Fitting a minibinder to an archease domain

How can a small helical protein grip a surface where greasy side chains lie among charged and polar ones? It must cover the former while offering the latter partners that make up for lost water. That is the problem posed by this helical site on an Archease domain-containing protein from Planctomycetota.

Target sequence: MTPNVYRFEFERSVPIEEAEMSLHLALFAVEGLFGEARVRLDASYHVVEPCSAIVVDATTEVGAAVVRVFTSLLLHEFGGDGFSVRRAEPAPPAAVEGKAA

Starting binder, 94 residues: SEEDKLIIQFLKLILKIYRASKNPSPEDIEILKQFIIIVISYFEKGKPAKEIIKALFENPELFEAFKAVIKKNGPGIIKEIKKFIRKFKEKIKN

Co-folded model of the target and the binder:
């Protein structure tokens, strides 16, 4: 219905590759809750490497769960000073990456 | 915290092992998912790292299945995981 997208931005002390691995842990955990098929269909994210950012689509229940788990992992791994998160503006016209692999 | 960071790095190591596995069984994949779900559950409850590690490694079925998956990926990986667990236990003791 209404798009719900979150943008995570990481401090220089947090390698974007480590943040993406934390997202992969979140995706894997959410697969255990919703099933692999639901996650492949309903979860999507995009890494904006030049900006050290990750955008996660939380429009679906599955996507919202991914954001919740991802945020918890980031807080415990990097602390609240290692990243910021905000709700992004509604769906941009630009091409979106495929489903999370 | 440093303990929480170490736990998450351990989970990332396990995930990398599963991804490098040539023929991961569905049982092995479920074990990793269970590990991650337990850790997240304890984080949300504010549980200390010692309780998280206890829950993960005092479940004999989970621990034996975890060892079986590690053996499939070679003895060098087992050595690295044992070293990581020892470092983590020493960190918690302080």
């Amino acid at each position: 219905m209404t798009p719900n997208v979150y943008r995570f931005e990481f401090e220089r002390s947090v390698p974007i590759e480590e943040a993406e691995m934390s997202l992969h842990l979140a995706l894997f955990a959410v697969e255990g809750l919703f099933g692999e098929a639901r996650v492949r269909l309903d979860a999507s994210y995009h890494v904006v490497e030049p900006c050290s950012a990750i955008v996660v689509d939380a429009t679906t229940e599955v996507g919202a769960a991914v954001v919740r788990v991802f945020t918890s992992l980031l807080l415990h791994e990097f602390g609240g000073d290692g990243f910021s998160v905000r709700r992004a503006e509604p769906a941009p016209p630009a091409a979106v990456e495929g489903k999370a692999a | 915290s440093e303990e929480d960071k170490l736990i998450i790095q351990f989970l990332k190591l396990i995930l990398k092992i599963y991804r490098a596995s040539k023929n991961p069984s569905p049982e092995d994949i479920e074990i990793l998912k269970q590990f991650i779900i337990i850790v997240i559950s304890y984080f949300e409850k504010g549980k200390p790292a010692k309780e998280i590690i206890k829950a993960l490694f005092e479940n004999p079925e989970l621990f034996e299945a975890f060892k079986a998956v590690i053996k499939k990926n070679g003895p060098g990986i087992i050595k690295e995981i044992k070293k990581f667990i020892r470092k983590f236990k020493e960190k918690i003791k302080n």

All structures and binding outcomes here are computed rather than measured. Each candidate is made from, and compared with, the reference, meaning the best design so far. Substitutions are always in the binder.

Binder F43, in helix 2, rests against target H76. Is F to R at position 43 predicted to favour binding?

Result: No, it is strongly unfavourable, and no reliable complex is predicted. A flexible, charged arginine probably replaces the ring's flat contact poorly.

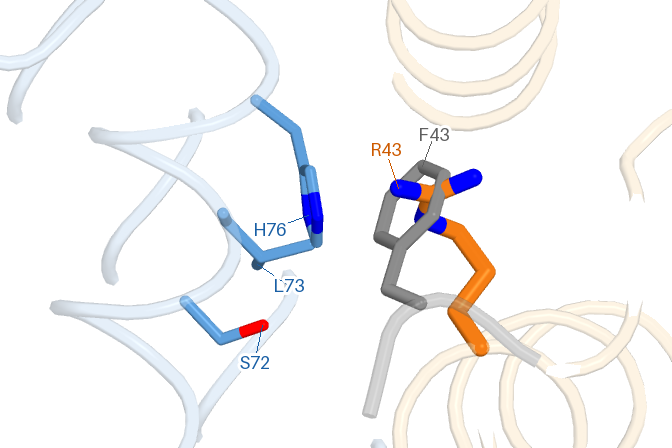
F to R at position 43 near target S72, L73 and H76, with the old side chain gray, the new orange and target residues blue. Only one of the repeated predictions is pictured each time, with dashes for its possible hydrogen bonds; a bond that most other predictions lack is treated as absent in the text.

Binder I36, also in helix 2, meets target L25 and F28. Following I to Y at position 36 and F to H at position 43, beside target H76, how does predicted binding compare?

Result: It is far worse, with no dependable placement. Tyrosine may crowd the hydrophobic patch, or histidine may be too polar; either could be responsible.

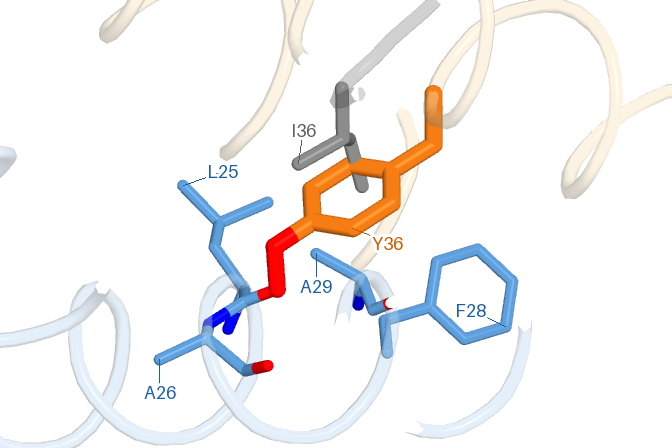
I to Y at position 36, with target L25, A26, F28 and A29.

Binder I8, in helix 1, contacts target L73, H76 and E77. Does I to V at position 8 give better predicted affinity?

Result: Yes, and this candidate becomes the reference. Valine keeps only the E77 contact, and binder Q9 loses its hydrogen bond to target E18. The smaller side chain may ease crowding, but the contacts alone do not explain the gain.

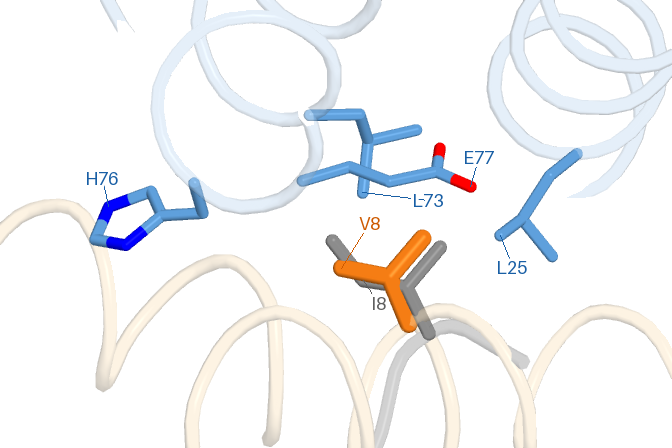
I to V at position 8, with target L25, L73, H76 and E77.

Binder E44, in helix 2, forms a salt bridge with target R68. Is E to L at position 44 a favourable change in the prediction?

Result: It is neutral, so the reference stands. Leucine grazes target R68, V69 and S72, perhaps just offsetting the lost bridge.

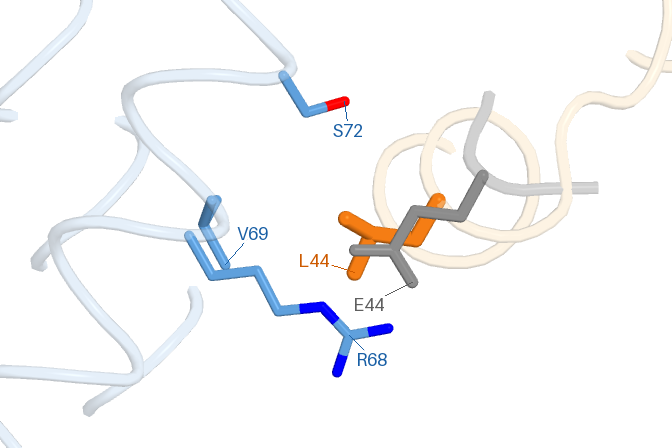
E to L at position 44, with target R68, V69 and S72.

Binder K12 forms salt bridges with target E18 and E77, hydrogen-bonds to S22 and the E18 backbone, and lies along M21. Binder I29 brushes target F28. Following K to M at position 12 and I to E at position 29, how does modelled binding compare?

Result: It is far worse, and the docking is uncertain. Methionine cannot reproduce lysine's polar network, a likely cause, though a new charge near F28 may also hurt.

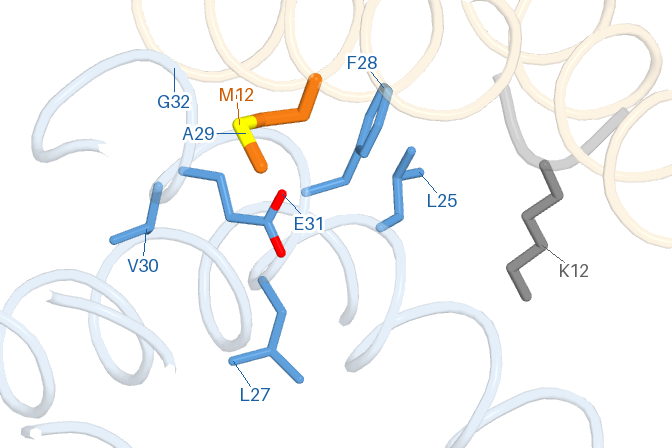
K to M at position 12, overlaid on the earlier pose, with target L25, F28 and E31.

Binder V8 touches target E77, and binder Q9 hydrogen-bonds to it. Do V to K at position 8 and Q to G at position 9 improve predicted affinity?

Result: No, it is much poorer, with no trustworthy complex. Lysine may be too long here, and glycine tends to weaken helices.

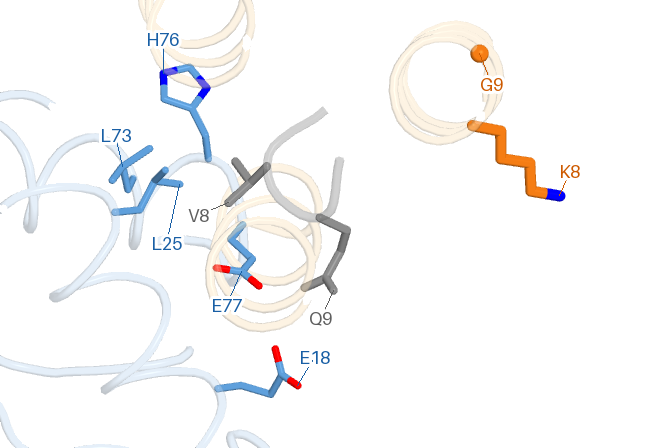
V to K at position 8 and Q to G at position 9, overlaid on the earlier pose, with target E18, L73, H76 and E77.

Binder K33 contacts target F28 and G32 and forms a salt bridge with E31, while binder E44 pairs with target R68. Is K to Q at position 33, together with E to L at position 44, predicted to be favourable?

Result: Yes, and both enter the reference. Q33 lies against F28 and hydrogen-bonds to its backbone, L44 meets R68 and S72, and binder D4 loses its hydrogen bond to target H76. Since L44 alone is neutral, glutamine's new bond plausibly helps, by itself or in concert with leucine.

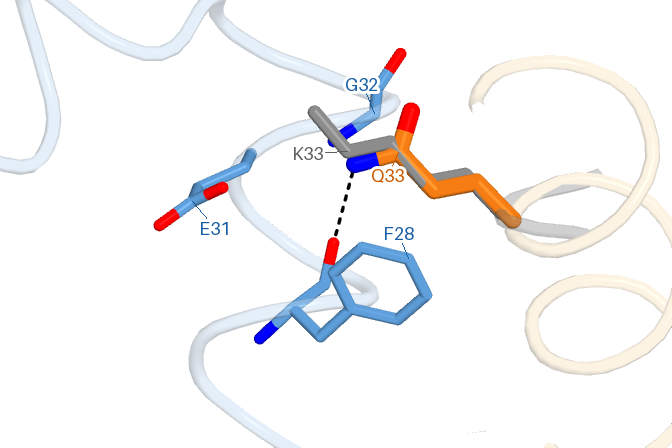
K to Q at position 33, with target F28, E31 and G32.

Binder D4, early in helix 1, leans on target H76. Following D to A at position 4, how does predicted binding compare?

Result: It is comparable, and the reference stays. Alanine still touches H76, and binder V8 gains contact with target L73. The acid group seems dispensable.

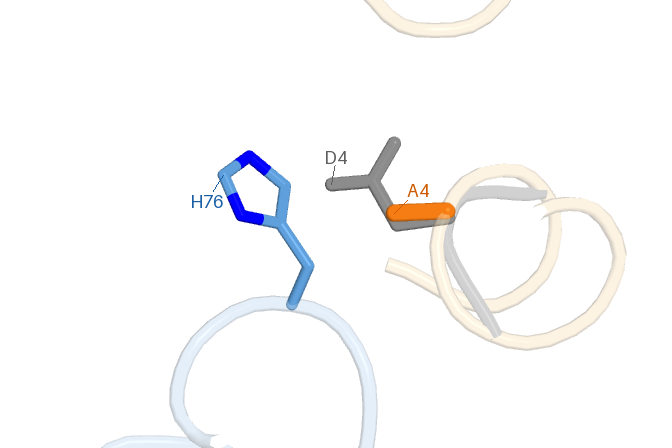
D to A at position 4, with target H76.

Binder L56, in helix 3, and I77, in helix 5, make no lasting contact with the target. Do L to M at position 56 and I to Q at position 77 give better computed affinity?

Result: Yes, and both are carried forward. Neither new residue settles against the target, although binder L44 now reaches target V69. An indirect effect through the fold is possible, but the contacts leave the cause unclear.

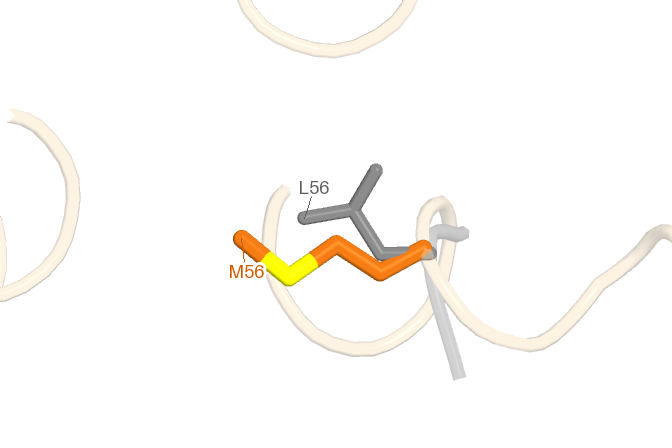
L to M at position 56, with no target residue close enough to draw.

Binder Q9 now has no steady partner, and binder I40 touches target V69. Are Q to K at position 9 and I to Y at position 40 predicted to favour binding?

Result: No, they are strongly unfavourable. K9 finds no partner, and Y40 still meets V69. Binder Q33 gains contact with target E31, but binder L44 loses V69. Tyrosine's bulk may disturb the fit, though its effect is not isolated.

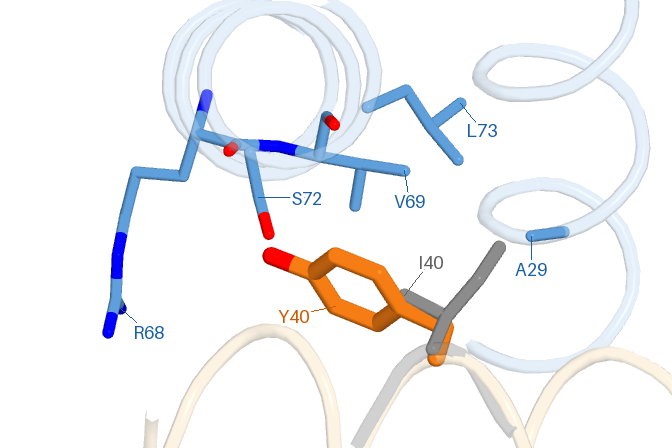
I to Y at position 40, with target A29, R68, V69, S72 and L73.

Binder D4 still rests on target H76. Following D to S at position 4, how does modelled binding compare?

Result: It is about the same, leaving the reference unchanged. Serine keeps that contact, and binder V8 picks up target L73. As with alanine, a small uncharged residue appears sufficient.

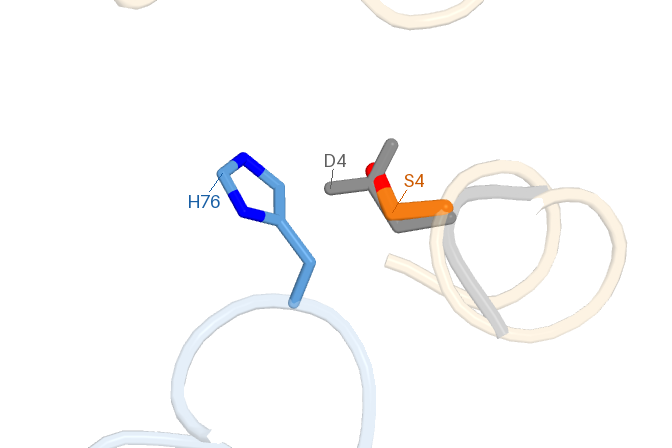
D to S at position 4, with target H76.

Binder L11 sits against target L25, and binder L32 against target F28. Do L to R at position 11 and L to F at position 32 improve predicted affinity?

Result: No, it is much poorer, and no convincing arrangement emerges. Burying charge beside L25 is probably costly, and the larger ring could crowd F28.

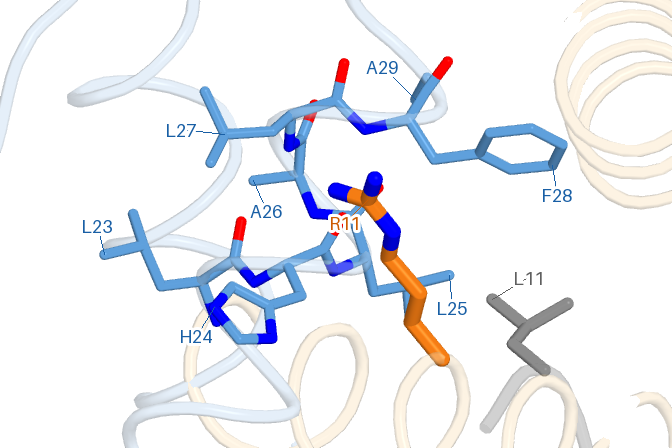
L to R at position 11, overlaid on the earlier pose, with target H24, L25 and F28.

Binder Q9 remains without a steady target contact. Is Q to L at position 9 favourable in the prediction?

Result: It is neutral and is not kept. Leucine only skims target E77, suggesting a peripheral position.

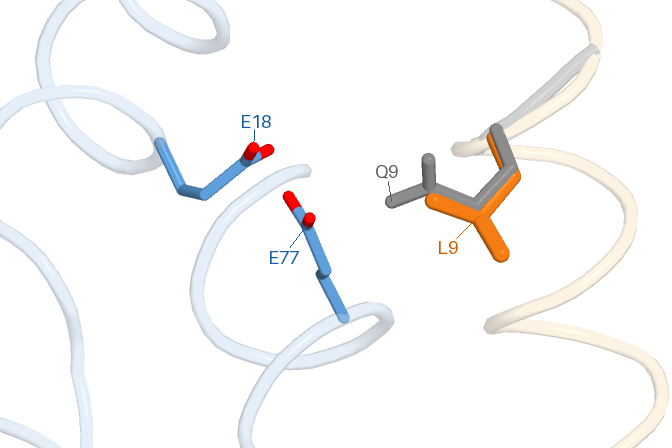
Q to L at position 9, with target E18 and E77.

Binder L15 nestles among target H24, L25 and F28, while binder I37 meets target A29, G32 and L33. Following L to R at position 15 and I to V at position 37, how does predicted binding compare?

Result: It is far worse, with no reliable docking. Arginine likely suits this largely nonpolar patch badly, and valine may leave a gap.

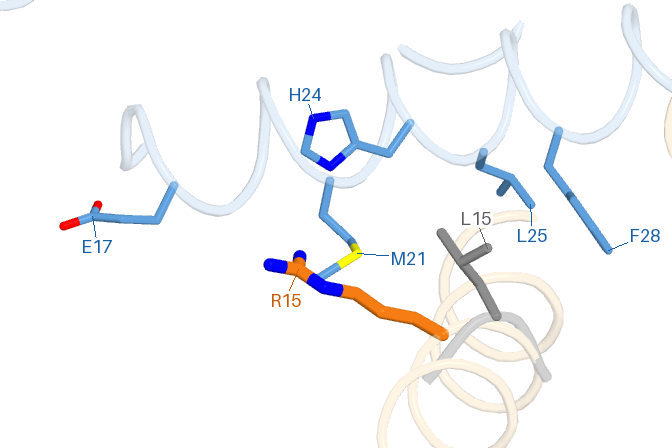
L to R at position 15, overlaid on the earlier pose, with target M21, H24, L25 and F28.

Binder Q33 touches target F28 and G32 and hydrogen-bonds to the F28 backbone. Binder L44 contacts target V69 and S72. Do Q to L at position 33 and L to R at position 44 give better modelled affinity?

Result: No, much poorer. L33 keeps both contacts but lacks the hydrogen bond, R44 brings positive charge against target R68, and binder L32 loses F28. Repulsion and the missing bond may both contribute.

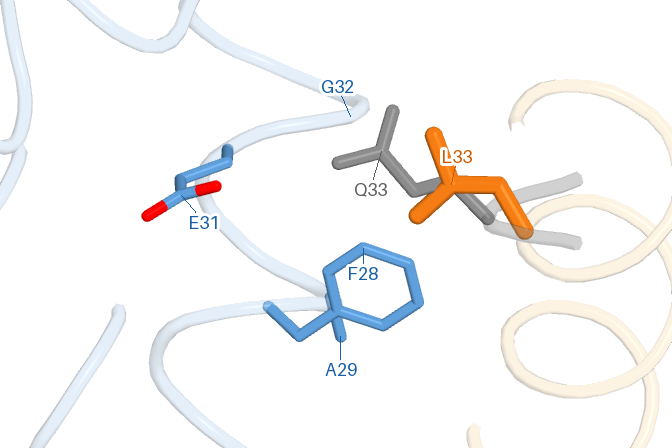
Q to L at position 33, with target F28, A29, E31 and G32.

Binder K5 touches target E77, and binder L15 contacts target H24, L25 and F28. Are K to M at position 5 and L to A at position 15 predicted to be favourable?

Result: No, they are unfavourable. M5 retains E77, but A15 reaches only L25. Binder K16 loses target M21 and binder L44 loses target V69, while binder Q33 gains target E31. Reduced packing at position 15 is the likelier cause, though not isolated.

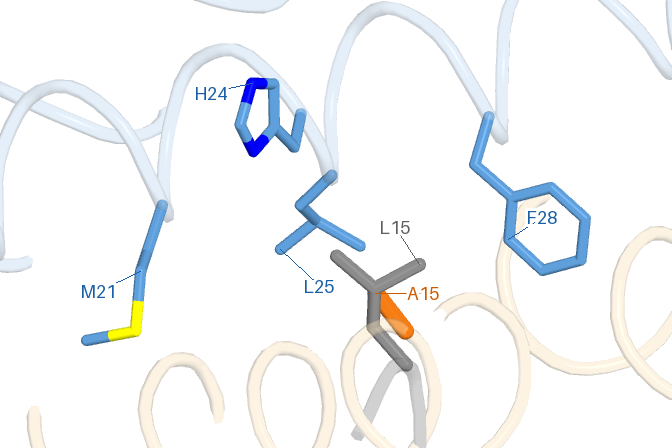
L to A at position 15, with target M21, H24, L25 and F28.

Binder K12 holds its polar network with target E18, S22 and E77, and binder Q33 its bond to the target F28 backbone. Following K to Y at position 12 and Q to F at position 33, how does predicted binding compare?

Result: It is far worse, and the binder shifts. Y12 meets target H76, and F33 keeps only target G32. Binder K16 loses target M21, while binder I29 and L32 lose F28. Removing both polar anchors probably lets the helices slip.

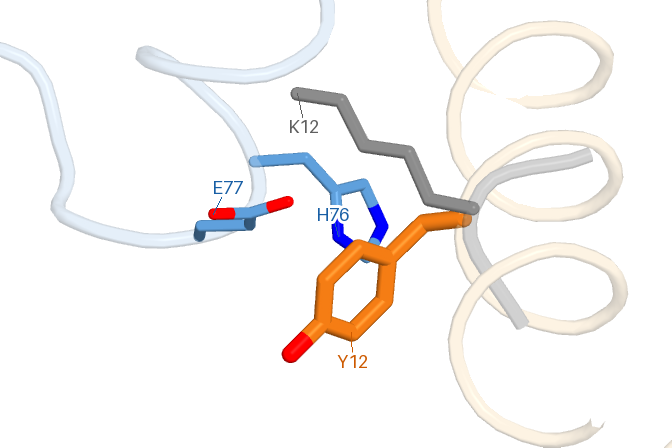
K to Y at position 12, with the old binder overlaid on the new pose, near target H76 and E77.

The best design overall carries V8, Q33, L44, M56 and Q77, and is predicted to bind far better than the starting binder, with a confidently modelled interface.

Final sequence: SEEDKLIVQFLKLILKIYRASKNPSPEDIEILQQFIIIVISYFLKGKPAKEIIKAMFENPELFEAFKAVIKKNGPGQIKEIKKFIRKFKEKIKN

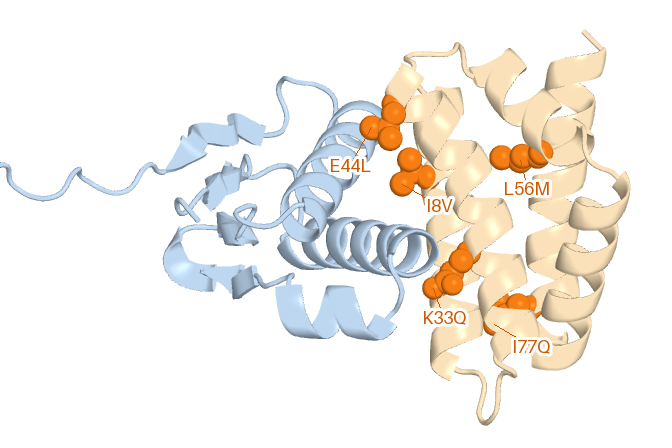
The final complex, with the target pale blue, the binder pale orange and side chains that differ from the start as orange spheres.

What does this target want? The predictions favour a hydrophobic face on binder helices 1 and 2: L11, L15, L32 and I36 around target L25 and F28, I37 near A29, I40 and L44 by V69, and an aromatic F43 against L73 and H76. They also favour lysine at binder position 12, between target E18 and E77, and glutamine at 33, bonded to the F28 backbone. Position 8 does better with valine than isoleucine, position 4 accepts small residues, and position 9 tolerates leucine.

The predictions disfavour arginine at position 43. Evidence from paired substitutions also cautions against charge elsewhere in the hydrophobic face, tyrosine at 36 or 40, shrinking L15, replacing K12 or Q33 with hydrophobic residues, and placing a positive side chain beside target R68.